# Reading the interface between YdbC and a minibinder

A tyrosine surrounded by acidic residues marks this site on YdbC, an uncharacterized protein from Bacillus subtilis. It sits on a helix, near the exposed edge of a strand.

Target sequence: MLIKKMICEVDAANAEAFAKAQSQWEALSHISGFIKQAGGWRKTIDEPLTAEIISVWENREAYDHFMENEHDSIYEENDQKAVILSIEVTVYEEDKPFVHDLLHNPDIRYEPNWTVLKA

Starting minibinder, 76 residues: SARGLRVVRSQFELVRKRFPGLTDNEALIKAFRLTFYPANLSPEGQKRSVRDFIEFAEAQGLPEAAAVIREALRRL

Folding the sequences together gives this model.
């Protein structure tokens, strides 16, 4: 399976705006090869706040097709970029049995509204 | 685009607030380095983002930042 991990630093004053924008990815549920997305805030008290988002794809081909054709219109329209202080993105392959732990990290306070499931 | 320039302005202002000792050139370069992540954009989206930063730098009279960011465009 293909994993996209997004790590964002966000000033606390912008956390609500970031969370609202991150909740607007429901179009993913209909994308071919998409499996699941979840995320939340690191349980640290440090500023800036750190958001972690994991998305899971069947394979690299499905992910690449989404990034080339569909990702940017969603990303640009939800205003998410305007409130991000810094972003890091890692894309890697993972075996199916290990995906559960990536989506159930004990150091993350998960935001239910950031969860997207395949329709 | 007008939306892209508003995004760059917002990112620039976040860095200026967080790092008040930076010059405007340094703050814009840092905002670009902190938020331009090619793996999170399509090839066309990468070019649009870099062009928005360059346009903002030129509009603000920040030639050092424009030159640094223009080099990134040549690599795309």
């Amino acid at each position: 399976m293909l994993i996209k991990k997004m790590i964002c630093e966000v000033d606390a004053a912008n956390a609500e705006a970031f969370a609202k924008a991150q909740s607007q990815w429901e179009a993913l549920s209909h994308i071919s090869g998409f499996i699941k997305q979840a995320g939340g805030w690191r349980k640290t008290i440090d500023e800036p706040l750190t958001a972690e988002i994991i998305s899971v794809w069947e394979n690299r081909e499905a992910y690449d097709h989404f990034m080339e054709n569909e990702h940017d219109s969603i990303y640009e329209e939800n205003d998410q970029k305007a409130v991000i202080l810094s972003i890091e993105v890692t894309v890697y392959e993972e075996d199916k049995p290990f995906v559960h732990d990536l989506l159930h990290n004990p150091d993350i306070r998960y935001e239910p509204n950031w969860t997207v499931l395949k329709a | 685009s007008a939306r892209g320039l508003r995004v760059v302005r917002s990112q620039f202002e976040l860095v200026r607030k967080r790092f008040p000792g930076l010059t405007d050139n340094e703050a814009l370069i840092k905002a670009f380095r902190l938020t331009f992540y090619p793996a999170n954009l399509s090839p066309e989206g990468q070019k649009r983002s870099v062009r928005d930063f360059i346009e903002f730098a030129e509009a603000q009279g920040l030639p050092e930042a424009a030159a640094v960011i223009r080099e990134a465009l040549r690599r795309l």

All structures here are computed, not measured, as is every verdict on whether a replacement strengthens, weakens or maintains binding. Each candidate is built from the current lead, initially the starting design, and compared with it.

## The binder's loop and the target's strand

What's the likely effect of Y37→D/E44→D? Likely a large loss in binding. Binder loop residue Y37 lies against target I87, E88 and V89 and hydrogen-bonds to the V89 backbone, while binder E44, in helix 3, has no lasting partner. The candidate cannot be placed reliably, perhaps because aspartate lacks the ring's broad surface.

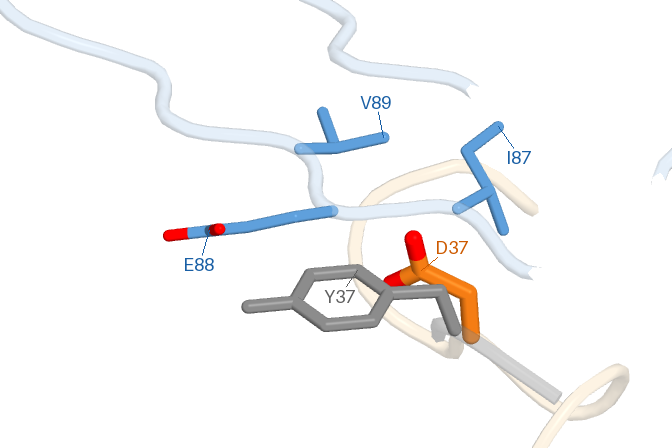
Y37→D beside target I87, E88 and V89, with the old side chain gray, the new one orange and target residues blue. Throughout, dashed lines are the polar contacts of just the one model drawn; some don't hold up in repeat predictions, and the text doesn't count them.

Is T35→M/N40→H harmful or helpful? Very harmful, the prediction suggests. Binder T35, in helix 2, only grazes target I84 through I87, but loop residue N40 hydrogen-bonds to target K4 and Y75 and rests on I87 and V89. No dependable complex emerges, and either larger side chain might crowd the strand.

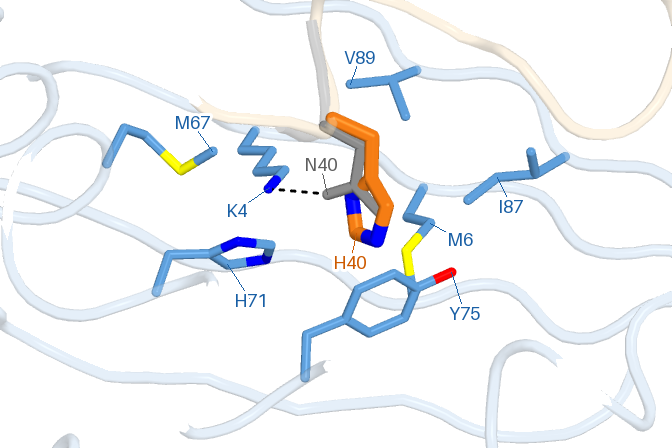
N40→H among target K4, H71, Y75, I87 and V89.

## Helix 1 together with the loop

Where does V7→A/E44→D stand relative to the current lead? About level in predicted binding. In the binder's helix 1, V7 presses on target K81 and A82, which alanine only brushes, and position 44 stays free. New contacts elsewhere, including a salt bridge from binder R18 to target D11, may compensate. The lead is unchanged.

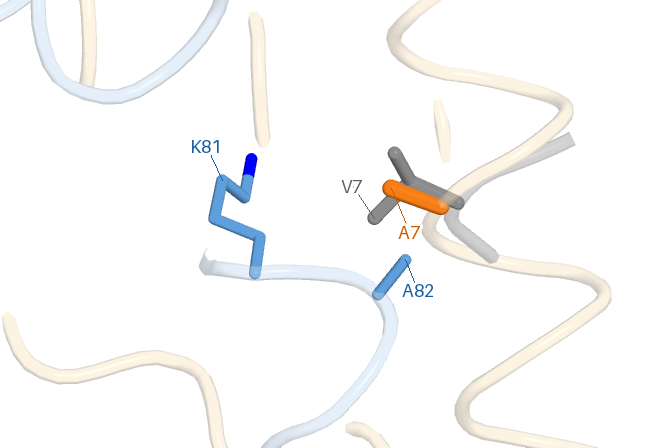
V7→A beside target K81 and A82.

What is Y37→D likely to do alone? Likely weaken binding greatly. The tyrosine's packing along target I87 to V89 is gone, and no trustworthy arrangement replaces it. The starting design apparently depends on this ring.

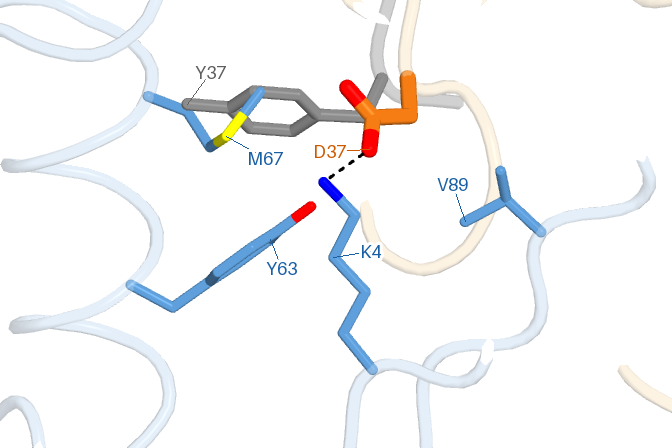
Y37→D with target K4, Y63, M67 and V89, the old binder overlaid on the new pose.

Does V7→T/R18→E/Y37→D harm or help? It helps, by prediction, and this candidate becomes the current lead. Binder D37 keeps the hydrogen bond to the target's V89 backbone, and T7 still touches target K81. In helix 1, position 18 leaves target E47 and P48 for L85, close to the like charge of D11, while binder K17 gains a salt bridge to that aspartate. Since Y37→D fails alone, its companions seem to make it acceptable, though the contacts do not show how.

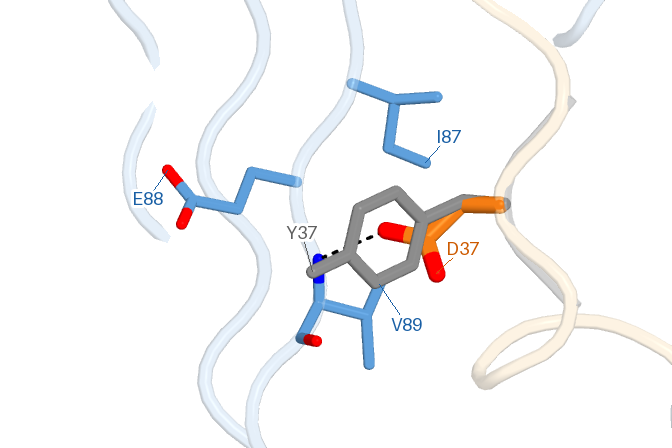
Y37→D beside target I87, E88 and V89.

Where does Q11→W/K17→Y/E18→V fall against the current lead? Far behind in modelled binding. In the lead, these helix 1 residues respectively hydrogen-bond to the target's K81 backbone, pair with its D11 and lean on its L85. The candidate has no convincing placement, possibly because the more hydrophobic face sacrifices polar links.

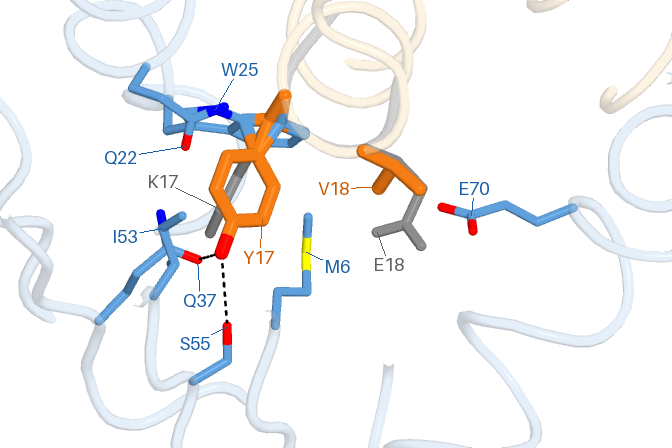
K17→Y/E18→V with target residues including M6, Q22 and W25, the old binder overlaid on the new pose.

What's the likely effect of T7→V/E18→R/L41→G? Likely no real change, so the lead stays. Binder position 7 still meets target K81, and R18 regains target E47 and P48. However, glycine gives up the loop's packing on target Y75, and binder R3 and K17 lose their salt bridges. Gains and losses may cancel.

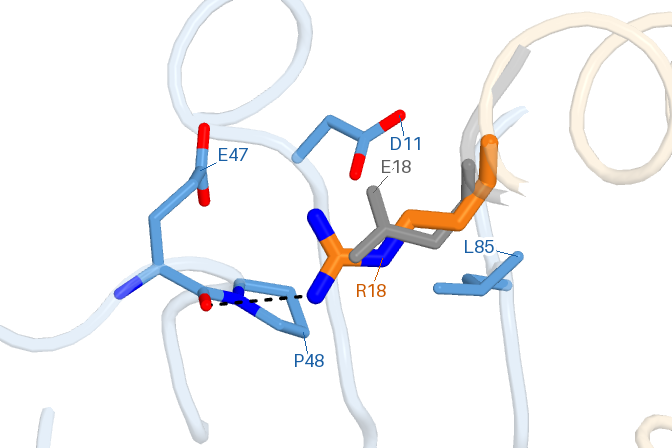
E18→R among target D11, E47, P48 and L85.

Is L14→K harmful or helpful? Severely harmful, as computed. Binder L14, in helix 1, sits against target V83, and with lysine the complex becomes uncertain. A charge is probably costly to bury against this nonpolar side chain.

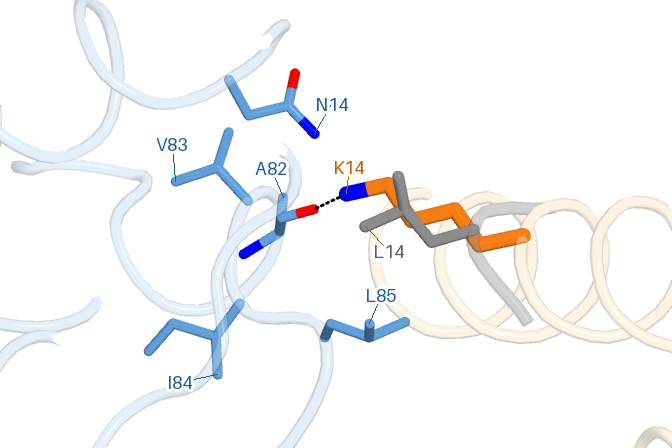
L14→K near target N14, A82, V83, I84 and L85.

How does K17→F/L34→I/N40→H compare with the current lead? It is predicted to trail badly, with no settled fit. Phenylalanine cannot keep binder K17's salt bridge to target D11. Binder L34, in helix 2, touches target S86 and pairs backbone to backbone with I87, which branching near the main chain might disturb. Binder N40's hydrogen bonds to target K4, H71 and Y75 are also at risk, so the blame cannot be assigned.

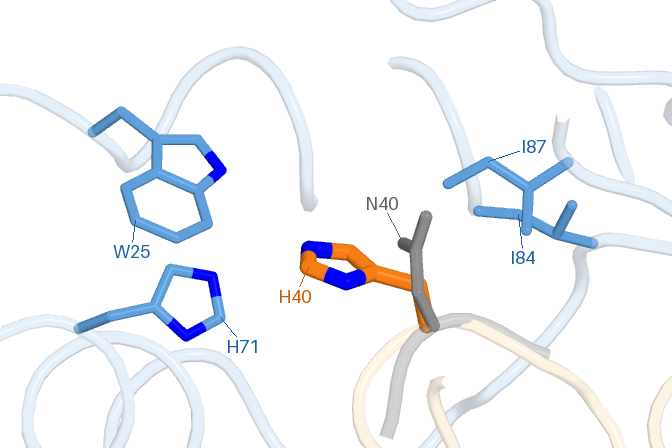
N40→H with target W25, H71, I84 and I87, the old binder overlaid on the new pose.

## Around target K81 and A82

What should we expect from L5→R/S10→A? Likely a steep drop in binding. Binder L5 has no regular target contact, whereas S10 touches target A82 and hydrogen-bonds to its backbone. Losing that hydroxyl is a plausible cause, but the candidate's placement is unreliable and the arginine could contribute.

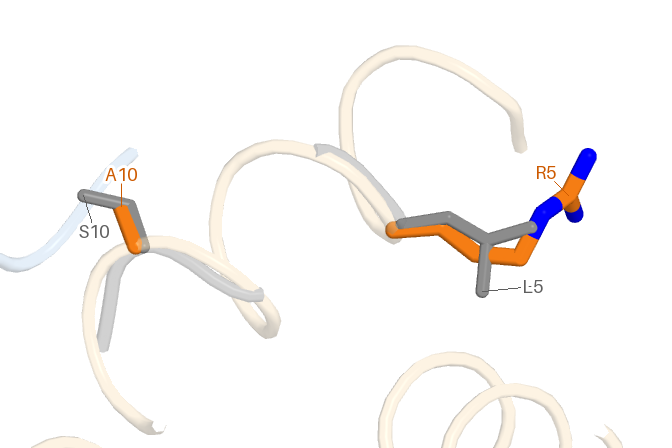
L5→R/S10→A, the old binder overlaid on the new pose, with no target residue near enough to draw.

Is T7→A/E44→D harmful or helpful? Helpful, the prediction indicates, and both replacements enter the current lead. Binder position 7 shifts its packing from target K81 to A82, while position 44 still has no steady partner. A small side chain may let helix 1 sit more comfortably. The contacts explain little, however: binder R3 and N40 lose hydrogen bonds to target E76 and Y75, respectively, and A7 with D44 brings no gain in the starting design.

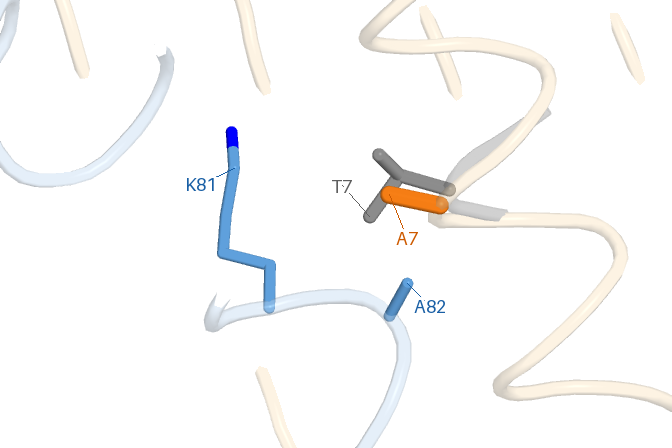
T7→A beside target K81 and A82.

Where does L5→R/A7→V stand against the current lead? Behind it in computed binding. Binder R5, like the leucine, makes no lasting contact, and V7 covers target K81 as well as A82. Elsewhere, binder N40 loses its packing on target I87. Valine's bulk may shift the binder, though an effect of arginine cannot be excluded.

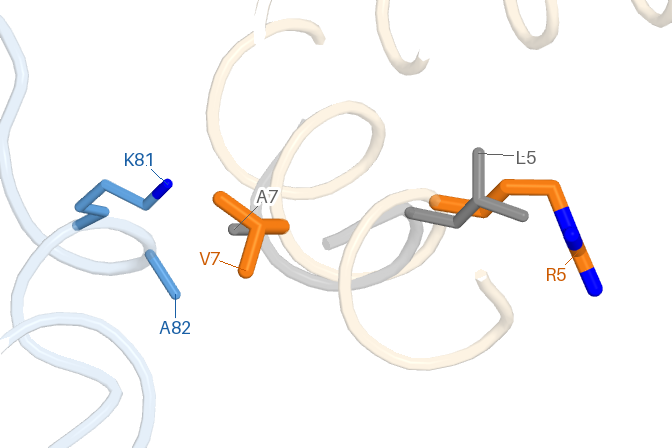
L5→R/A7→V with target K81 and A82.

## Around target Y75

What's the likely effect of N40→H/R48→E? Likely a major loss in binding, with no credible complex. Binder R48, in helix 3, forms salt bridges with target D72 and E76, where glutamate should be repelled. Histidine may also spoil binder N40's hydrogen bonds to target K4 and H71.

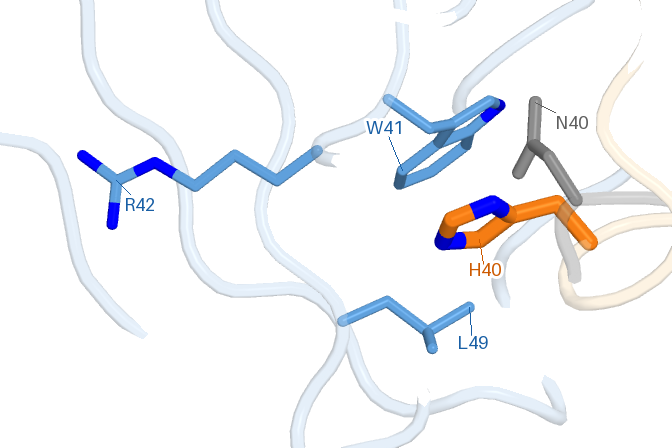
N40→H with target W41, R42 and L49, the old binder overlaid on the new pose.

Does L34→I/N40→H/L41→A hurt or help? It hurts greatly, by prediction. In the lead, binder L34 and N40 hold the target's strand and L41 lies on target Y75; afterward, no placement is secure. Every candidate carrying N40→H fares badly, which casts suspicion on histidine, but it never appears alone.

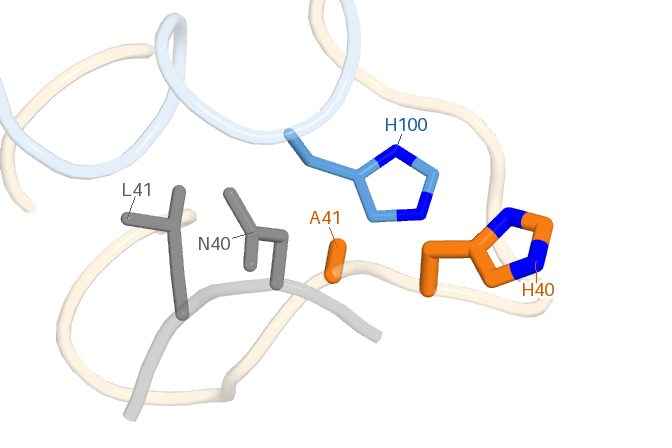
N40→H/L41→A with target H100, the old binder overlaid on the new pose.

## Around target D11 and E47

Where does E18→R stand relative to the current lead? Ahead in predicted binding, so it is kept. Binder E18 rests on target L85, whereas arginine forms salt bridges with target D11 and E47, hydrogen-bonds to the E47 backbone and lies against P48. Binder K17 loses its link to D11, but arginine's reach and charge appear to serve this acidic patch better.

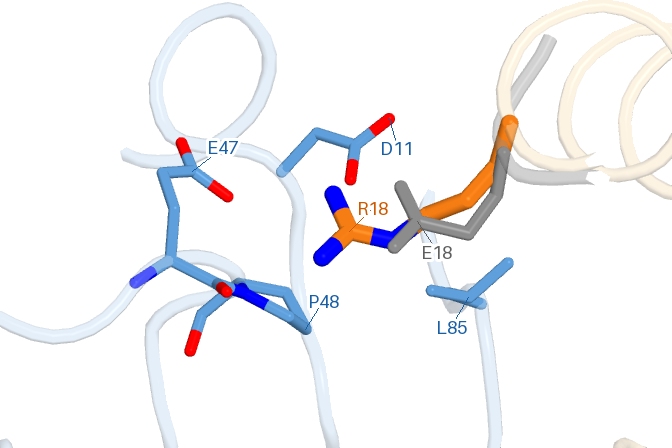
E18→R among target D11, E47, P48 and L85.

## The whole interface

This candidate is the best overall: SARGLRAVRSQFELVRKRFPGLTDNEALIKAFRLTFDPANLSPDGQKRSVRDFIEFAEAQGLPEAAAVIREALRRL

It carries V7→A/Y37→D/E44→D and is predicted to bind far better than the start. Only A7 separates it from the poorly performing Y37→D/E44→D candidate, so alanine matters greatly in that setting.

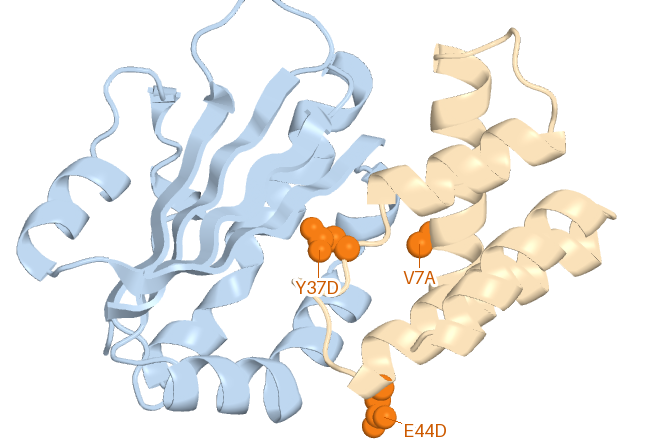
The final complex, with the target pale blue, the binder pale orange and side chains that differ from the start as orange spheres.

Along the binder's helix 1, the predictions favor a small residue at 7, nonpolar leucine at 14 against target V83, and arginine at 18 facing target D11 and E47. Every lead also retains S10 and Q11, which bond to the target's backbone, and R3 and R48, which meet its acidic residues.

At the target's strand, the favored design keeps binder L34 for packing and backbone pairing, and N40 for compact hydrogen bonding. Binder L41 and S42 engage target Y75 and D72, while aspartate at 37 is tolerated only in some combinations. The predictions argue against lysine at 14 and, less certainly because they come with other replacements, against histidine at 40, an acid at 48 and removing the hydroxyl at 10.